Designing a minibinder against flagellar assembly factor FliW from Brachyspira

Target sequence: MPEIESRILGKVEVSDNNLYHLNGSILAFEDYDEFYLLNMDEEGTFKILQSKDDKNICFILIDPFLVFKDYKPDVHDNDIKLLEIEKEEDIHLLTIVTIPNDNFKAMSANLIAPIVFNIKNHKARQCTVIGDKYNTRHPILSENNAENNNNKEEKS

Starting binder sequence: MTKEELRELMRIELSREEVESLYEQAKEVEKLVEESGNEADLKLVKSMVKLFKRMLKNFEEDDEPIIIYDNEGFVLDILEELVERYENQ

Computed backbone of the complex, before any changes:
């Protein structure tokens, strides 16, 4: 099996089942198409989206539905069409995690711009959620951050 | 702004010392969550502990900082500022 180097995971065996085509949909990374979606553990809570071409280009992803019980992303029809999604069961949706340098409790997920994976054809795309309910930094720890009742800062 | 400039703004470097601190903080939260009995939160925190532990293992072979990217925080702020600027003309 082929092996790649990930700065987070070290040397990892990969296969075509892990390989996705982002088609330049990640902002600022338009030159990077091929990424491996890798499990950090067997639970699947975190995943690593690792560039095939550069060990230092990677994103930490979390399954937002495991953390934010009220998360209901509404993705543009055009994104669904570009991904060629035919069935909801083919959708795997993950969000980018931000880790502040030394503040574990400030770890957050980007709920307004999830990465949507079509697990059948291995296309993926960073999509923007319709509406104004979500932003780029939703705290992951469970101190009741499922909605904005703890913090009324809706700007940005 | 160039792609390289935008990537630099989005770049987060985690030193070994910073990951050690994050790992210690996660372990403290794990203890508190174990006492609470919330199994979903415990599963989440245990996964975070495993993430940092995996990172620390890699520092044994490569002492360079770990690089990750905060892709969307600055982009959305920049786009919103540009929209506001043009709409106020």
């Amino acid at each position: 099996m082929p092996e790649i180097e990930s700065r987070i995971l070290g040397k990892v065996e990969v296969s075509d089942n892990n390989l996705y085509h982002l088609n330049g949909s990640i902002l600022a990374f338009e030159d990077y198409d091929e990424f491996y979606l890798l499990n950090m553990d067997e639970e699947g809570t975190f995943k690593i989206l690792q560039s095939k071409d550069d060990k230092n280009i990677c994103f930490i992803l979390i399954d937002p539905f495991l953390v934010f019980k009220d998360y209901k992303p509404d993705v543009h029809d055009n994104d669904i069409k570009l991904l060629e999604i035919e069935k909801e069961e083919d959708i795997h949706l993950l969000t980018i995690v931000t880790i502040p340098n030394d503040n574990f409790k400030a770890m957050s997920a980007n709920l307004i711009a999830p990465i949507v994976f079509n697990i059948k054809n291995h296309k993926a795309r960073q999509c923007t959620v319709i509406g104004d309910k979500y932003n780029t930094r939703h705290p992951i720890l469970s101190e009741n951050n499922a909605e904005n009742n703890n913090n009324k800062e809706e700007k940005s | 702004m160039t792609k390289e400039e935008l990537r630099e703004l989005m770049r987060i470097e985690l030193s070994r010392e910073e990951v050690e601190s994050l790992y210690e903080q996660a372990k403290e939260v794990e203890k508190l969550v174990e006492e609470s009995g919330n199994e979903a939160d415990l599963k989440l925190v245990k996964s975070m502990v495993k993430l940092f532990k995996r990172m620390l293992k890699n520092f044994e072979e490569d002492d360079e900082p770990i690089i990750i990217y905060d892709n969307e925080g600055f982009v959305l702020d920049i786009l919103e500022e540009l929209v506001e600027r043009y709409e106020n003309q």

All structures and outcomes described here are computational predictions, and none has been measured.

The first candidate is Y69F. The binder's Tyr69, on its second strand, rests against target Phe29, Ile57 and Phe59. Predicted binding is essentially unaffected. Phenylalanine keeps the same neighbours, which suggests that the ring matters more to this hydrophobic patch than the hydroxyl does. The starting design remains the incumbent.

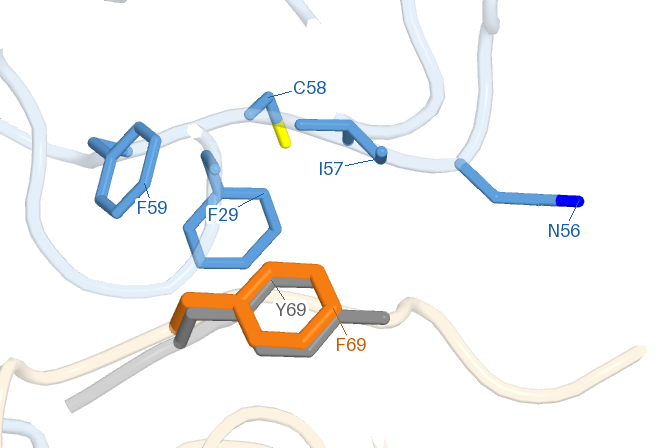
Y69F beside target Phe29, Ile57 and Phe59, with the old side chain gray, the new one orange and target residues blue. Each close-up shows one of several predicted models, with close polar atoms joined by dashes; the text counts only contacts that most of the models share.

D62E lengthens a binder loop residue that forms salt bridges with target Arg7 and Lys55 and a backbone hydrogen bond to that arginine. Compared with the incumbent, it is predicted to preserve affinity. Glutamate retains these interactions, though it also approaches the like-charged target Glu5. Either acid seems to serve, and Asp62 stays.

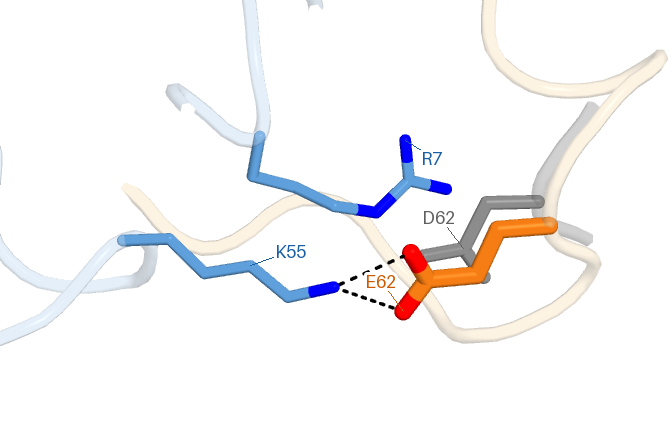
D62E with target Arg7 and Lys55.

E80A shortens a residue on the binder's fourth helix that only grazes target Ser156. Modelled binding afterwards is about the same. Alanine makes no lasting contact, so there was probably little to lose here. The incumbent stands.

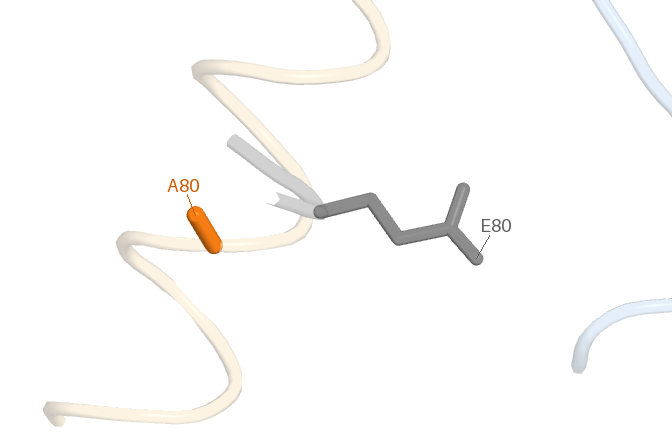
E80A, with the old binder laid onto the new pose and no target residue near enough to draw.

M55D replaces a methionine on the binder's third helix that lies against target Ile8. With it introduced, predicted affinity falls steeply. The candidate has no reliable modelled placement on the target, so its contacts cannot be read. A likely cause is the cost of burying a charge where a nonpolar side chain sat. Met55 is kept.

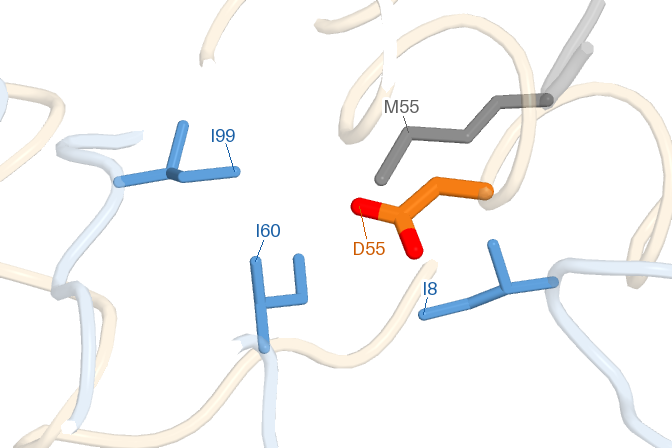
M55D laid onto the earlier design's pose, with target Ile8, Ile60 and Ile99.

R54W alters the neighbouring binder residue, an arginine that leans on target Leu9 and hydrogen-bonds to its backbone. The prediction places it level with the incumbent. Tryptophan still touches Leu9 and bonds to the backbone of target Ile8 instead, so positive charge appears dispensable here. The mutation is not adopted.

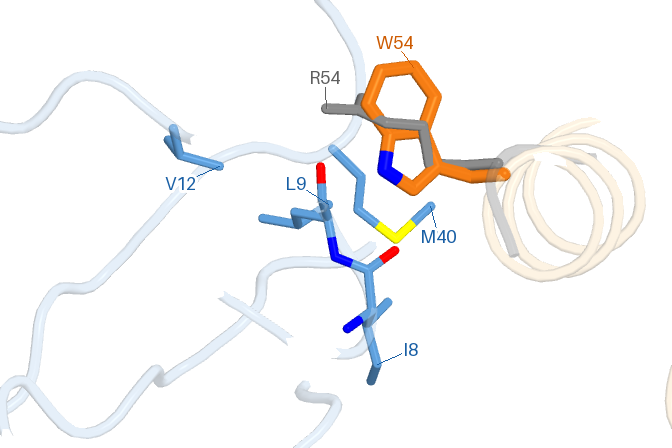
R54W with target Ile8, Leu9, Val12 and Met40.

In E13R+E80N, the binder's first-strand Glu13 has a backbone hydrogen bond to target Asn101, while Glu80 just brushes target Ser156. Judged against the incumbent, the pair confers no real change in predicted binding. Arg13 keeps the bond, plausibly because a main-chain interaction can survive a reversal of side-chain charge, and Asn80 finds no steady partner. Neither is retained.

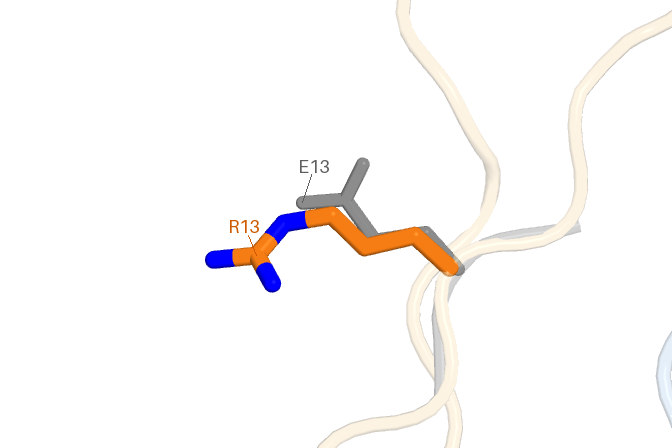
E13R, with no target residue close enough to be shown.

S47N+K50I changes the binder's third helix, where Ser47 hydrogen-bonds to target Thr45 and touches Phe46, and Lys50 lies along target Met40. Binding is expected to be unaffected. Asn47 adds a hydrogen bond to target Asp41, but Ile50 scarcely reaches Met40, and some hydrophobic contacts elsewhere drop away. Gains and losses may cancel, and the incumbent is unchanged.

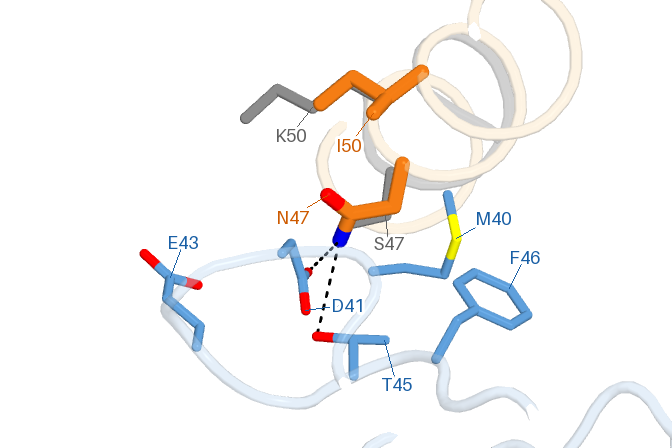
S47N+K50I with target Met40, Asp41, Thr45 and Phe46.

In L32E+L44F, Leu32 on the binder's second helix has no regular contact, while Leu44 on the third meets target Val67 and Ile140. The pair is predicted to enhance affinity relative to the incumbent. Phe44 reaches target Thr45, Ile62, Met107, Ile140 and Leu141, and Glu32 forms a salt bridge with target Lys105, despite lying near target Glu143. Binder Asn38 and Asp41 also gain hydrogen bonds to target Ser142. Fuller hydrophobic packing and the new charge pair could each help, but their effects cannot be separated. Both mutations are carried forward.

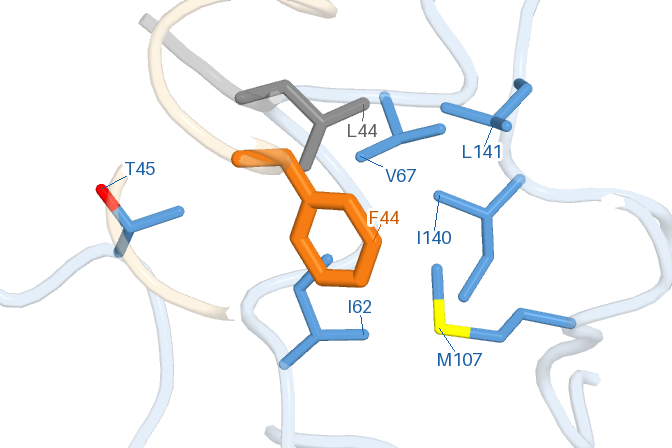
L44F with target Thr45, Ile62, Val67, Met107, Ile140 and Leu141.

N58Q extends a residue on the binder's third helix that hydrogen-bonds to the backbone of target Ile8. Predicted binding after the mutation is stronger. Glutamine gives up that bond and simply rests against Ile8, so the contacts offer no clear explanation for the gain. This candidate becomes the incumbent.

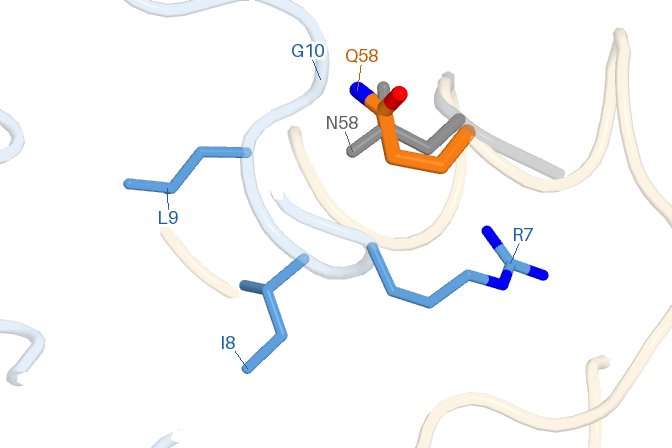
N58Q with target Arg7, Ile8, Leu9 and Gly10.

M48F concerns a third-helix residue of the binder set among target Phe46, Ile99, Phe104 and Met107. With it introduced, computed affinity rises. Phenylalanine keeps those partners and adds target Met40 and Ile60, suggesting that a broad, rigid ring fills this hydrophobic pocket better than methionine. Elsewhere, binder Gln25 gains hydrogen bonds to the backbone of target Asn101 and Asn103, and binder Lys43 forms a salt bridge with target Glu43. Phe48 joins the incumbent.

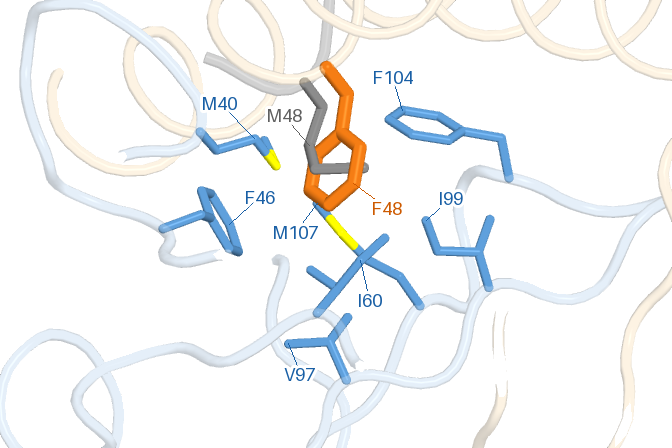
M48F among target Met40, Phe46, Ile60, Ile99, Phe104 and Met107.

N38D+N71S changes two binder loop asparagines, which now hydrogen-bond to target Ser142 and Asn110 respectively. The prediction puts it below the incumbent. Both replacements keep their bonds, but binder Gln25 loses its bonds to target Asn101 and Asn103, and binder Arg7 loses a salt bridge to target Asp31. These distant losses may contribute, though neither mutation can be singled out. Both are discarded.

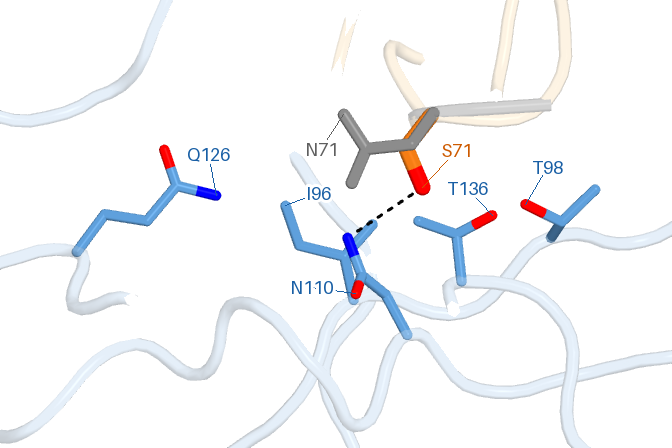
N71S with target Ile96, Thr98, Asn110, Gln126 and Thr136.

K43R replaces the third-helix lysine of the binder that pairs with target Glu43. Judged against the incumbent, it leaves modelled binding much as it was. Arginine only skims target Glu43 and Thr45, without the salt bridge, which suggests that this charge pair contributes little. Lys43 remains.

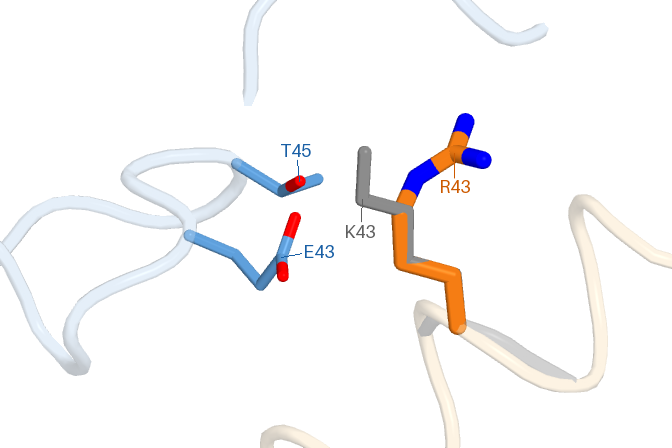
K43R with target Glu43 and Thr45.

Q58H revisits the binder's Gln58, which by now lies only loosely alongside target Arg7 through Gly10. Predicted binding suffers. Histidine hydrogen-bonds to the backbone of target Ile8, Leu9 and Gly10 and touches Leu9, so the contacts do not account for the decline. Asparagine also bonded to this backbone and fared worse than glutamine; perhaps such bonds fail to repay the cost of displacing water here. Gln58 stays.

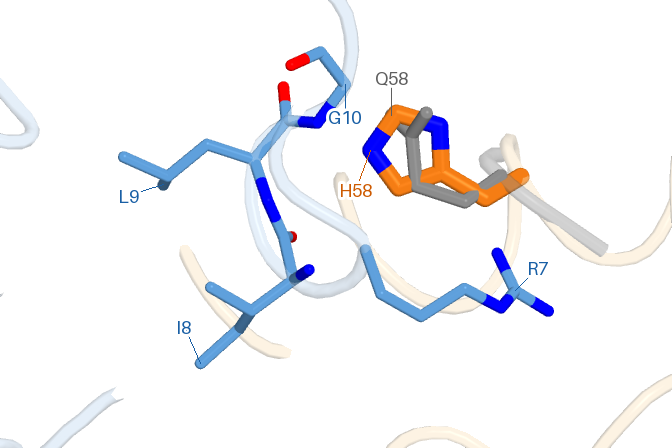
Q58H with target Arg7, Ile8, Leu9 and Gly10.

A40L+L51F enlarges two residues on the binder's third helix: Ala40 has no consistent contact, and Leu51 sits against target Ile8 and Met40. The pair is predicted to preserve the incumbent's affinity. Leu40 hardly meets target Leu66, Phe51 adds target Ile48 and Ile60, and the salt bridge from binder Lys43 disappears. Extra bulk seems tolerated without a net benefit, and neither mutation is kept.

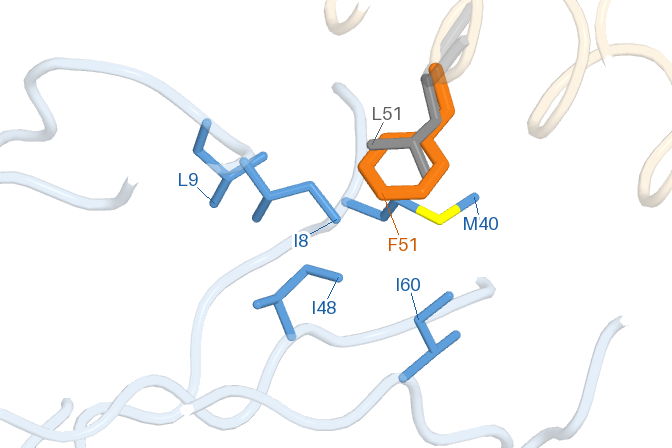
L51F with target Ile8, Met40, Ile48 and Ile60.

I66D replaces an isoleucine on the binder's second strand that nestles against target Arg7 and Ile8. Binding afterwards is predicted to be weaker. Aspartate touches both residues but forms no salt bridge with the arginine. Binder Asp62 also loses its backbone bond to target Arg7, and binder Leu51 loses contact with target Ile8. As at position 55, a charge probably suits the surroundings of Ile8 poorly. Ile66 is retained.

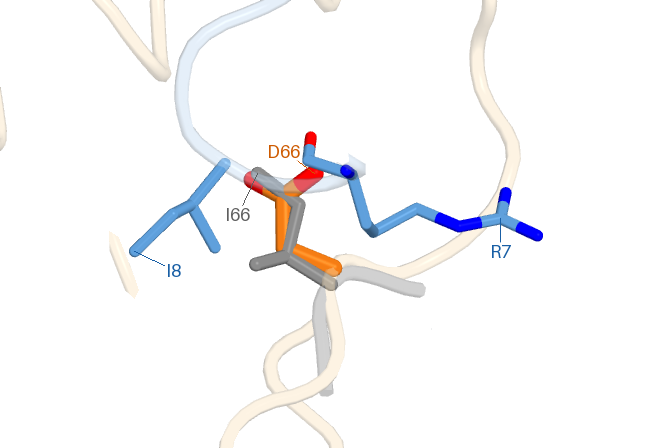
I66D with target Arg7 and Ile8.

In I12Q+I67K, Ile12 on the binder's first strand has no stable target partner, and Ile67 on the second touches target Asn56. With both introduced, predicted affinity holds steady. Gln12 hydrogen-bonds to the backbone of target Ile99, while Lys67 has only glancing contact with target Asn56 and Cys58. These positions appear to accept polar residues, but the incumbent stands.

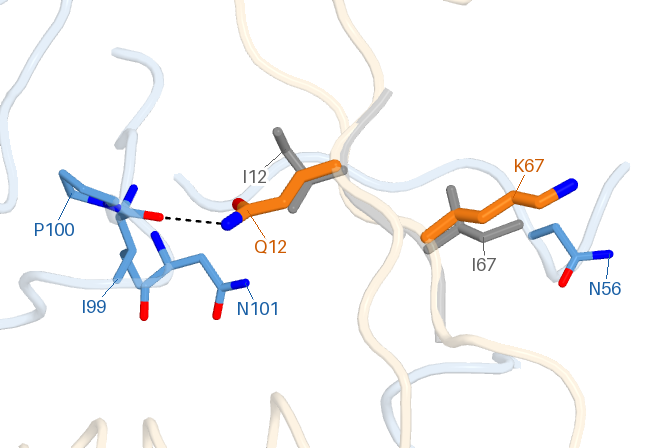
I12Q+I67K with target Asn56, Ile99, Pro100 and Asn101.

The best design overall carries L32E+L44F+M48F+N58Q. Its interface is modelled with confidence, and it is predicted to bind far better than the starting design.

Final binder sequence: MTKEELRELMRIELSREEVESLYEQAKEVEKEVEESGNEADLKFVKSFVKLFKRMLKQFEEDDEPIIIYDNEGFVLDILEELVERYENQ

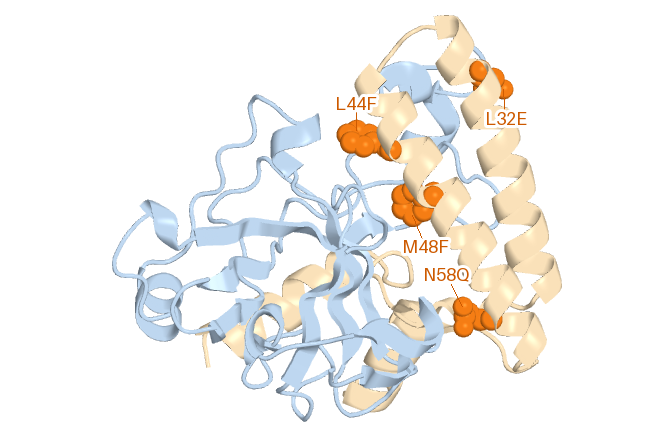
The whole final complex, with the target pale blue, the binder pale orange and the side chains that differ from the start as orange spheres.

For this target, the predictions favor a binder whose third helix fills a broad hydrophobic surface. Phenylalanine suits binder position 48, facing target Met40, Phe46, Ile60, Ile99, Phe104 and Met107. Phenylalanine at 44, beside target Ile140 and Leu141, is favored together with glutamate at 32, near target Lys105. Around target Ile8, the preferred binder residues are nonpolar Met55 and Ile66, with glutamine at 58. Either aromatic residue tried at binder position 69 serves against target Phe29, Ile57 and Phe59, as does either acid at 62 beside target Arg7.

The predictions argue against aspartate at binder position 66 and especially at 55, against histidine at 58, and against combining Asp38 with Ser71. They show little preference among the residues tried at positions such as 43, 54 and 80, and an added hydrogen bond alone is no reason to expect tighter binding.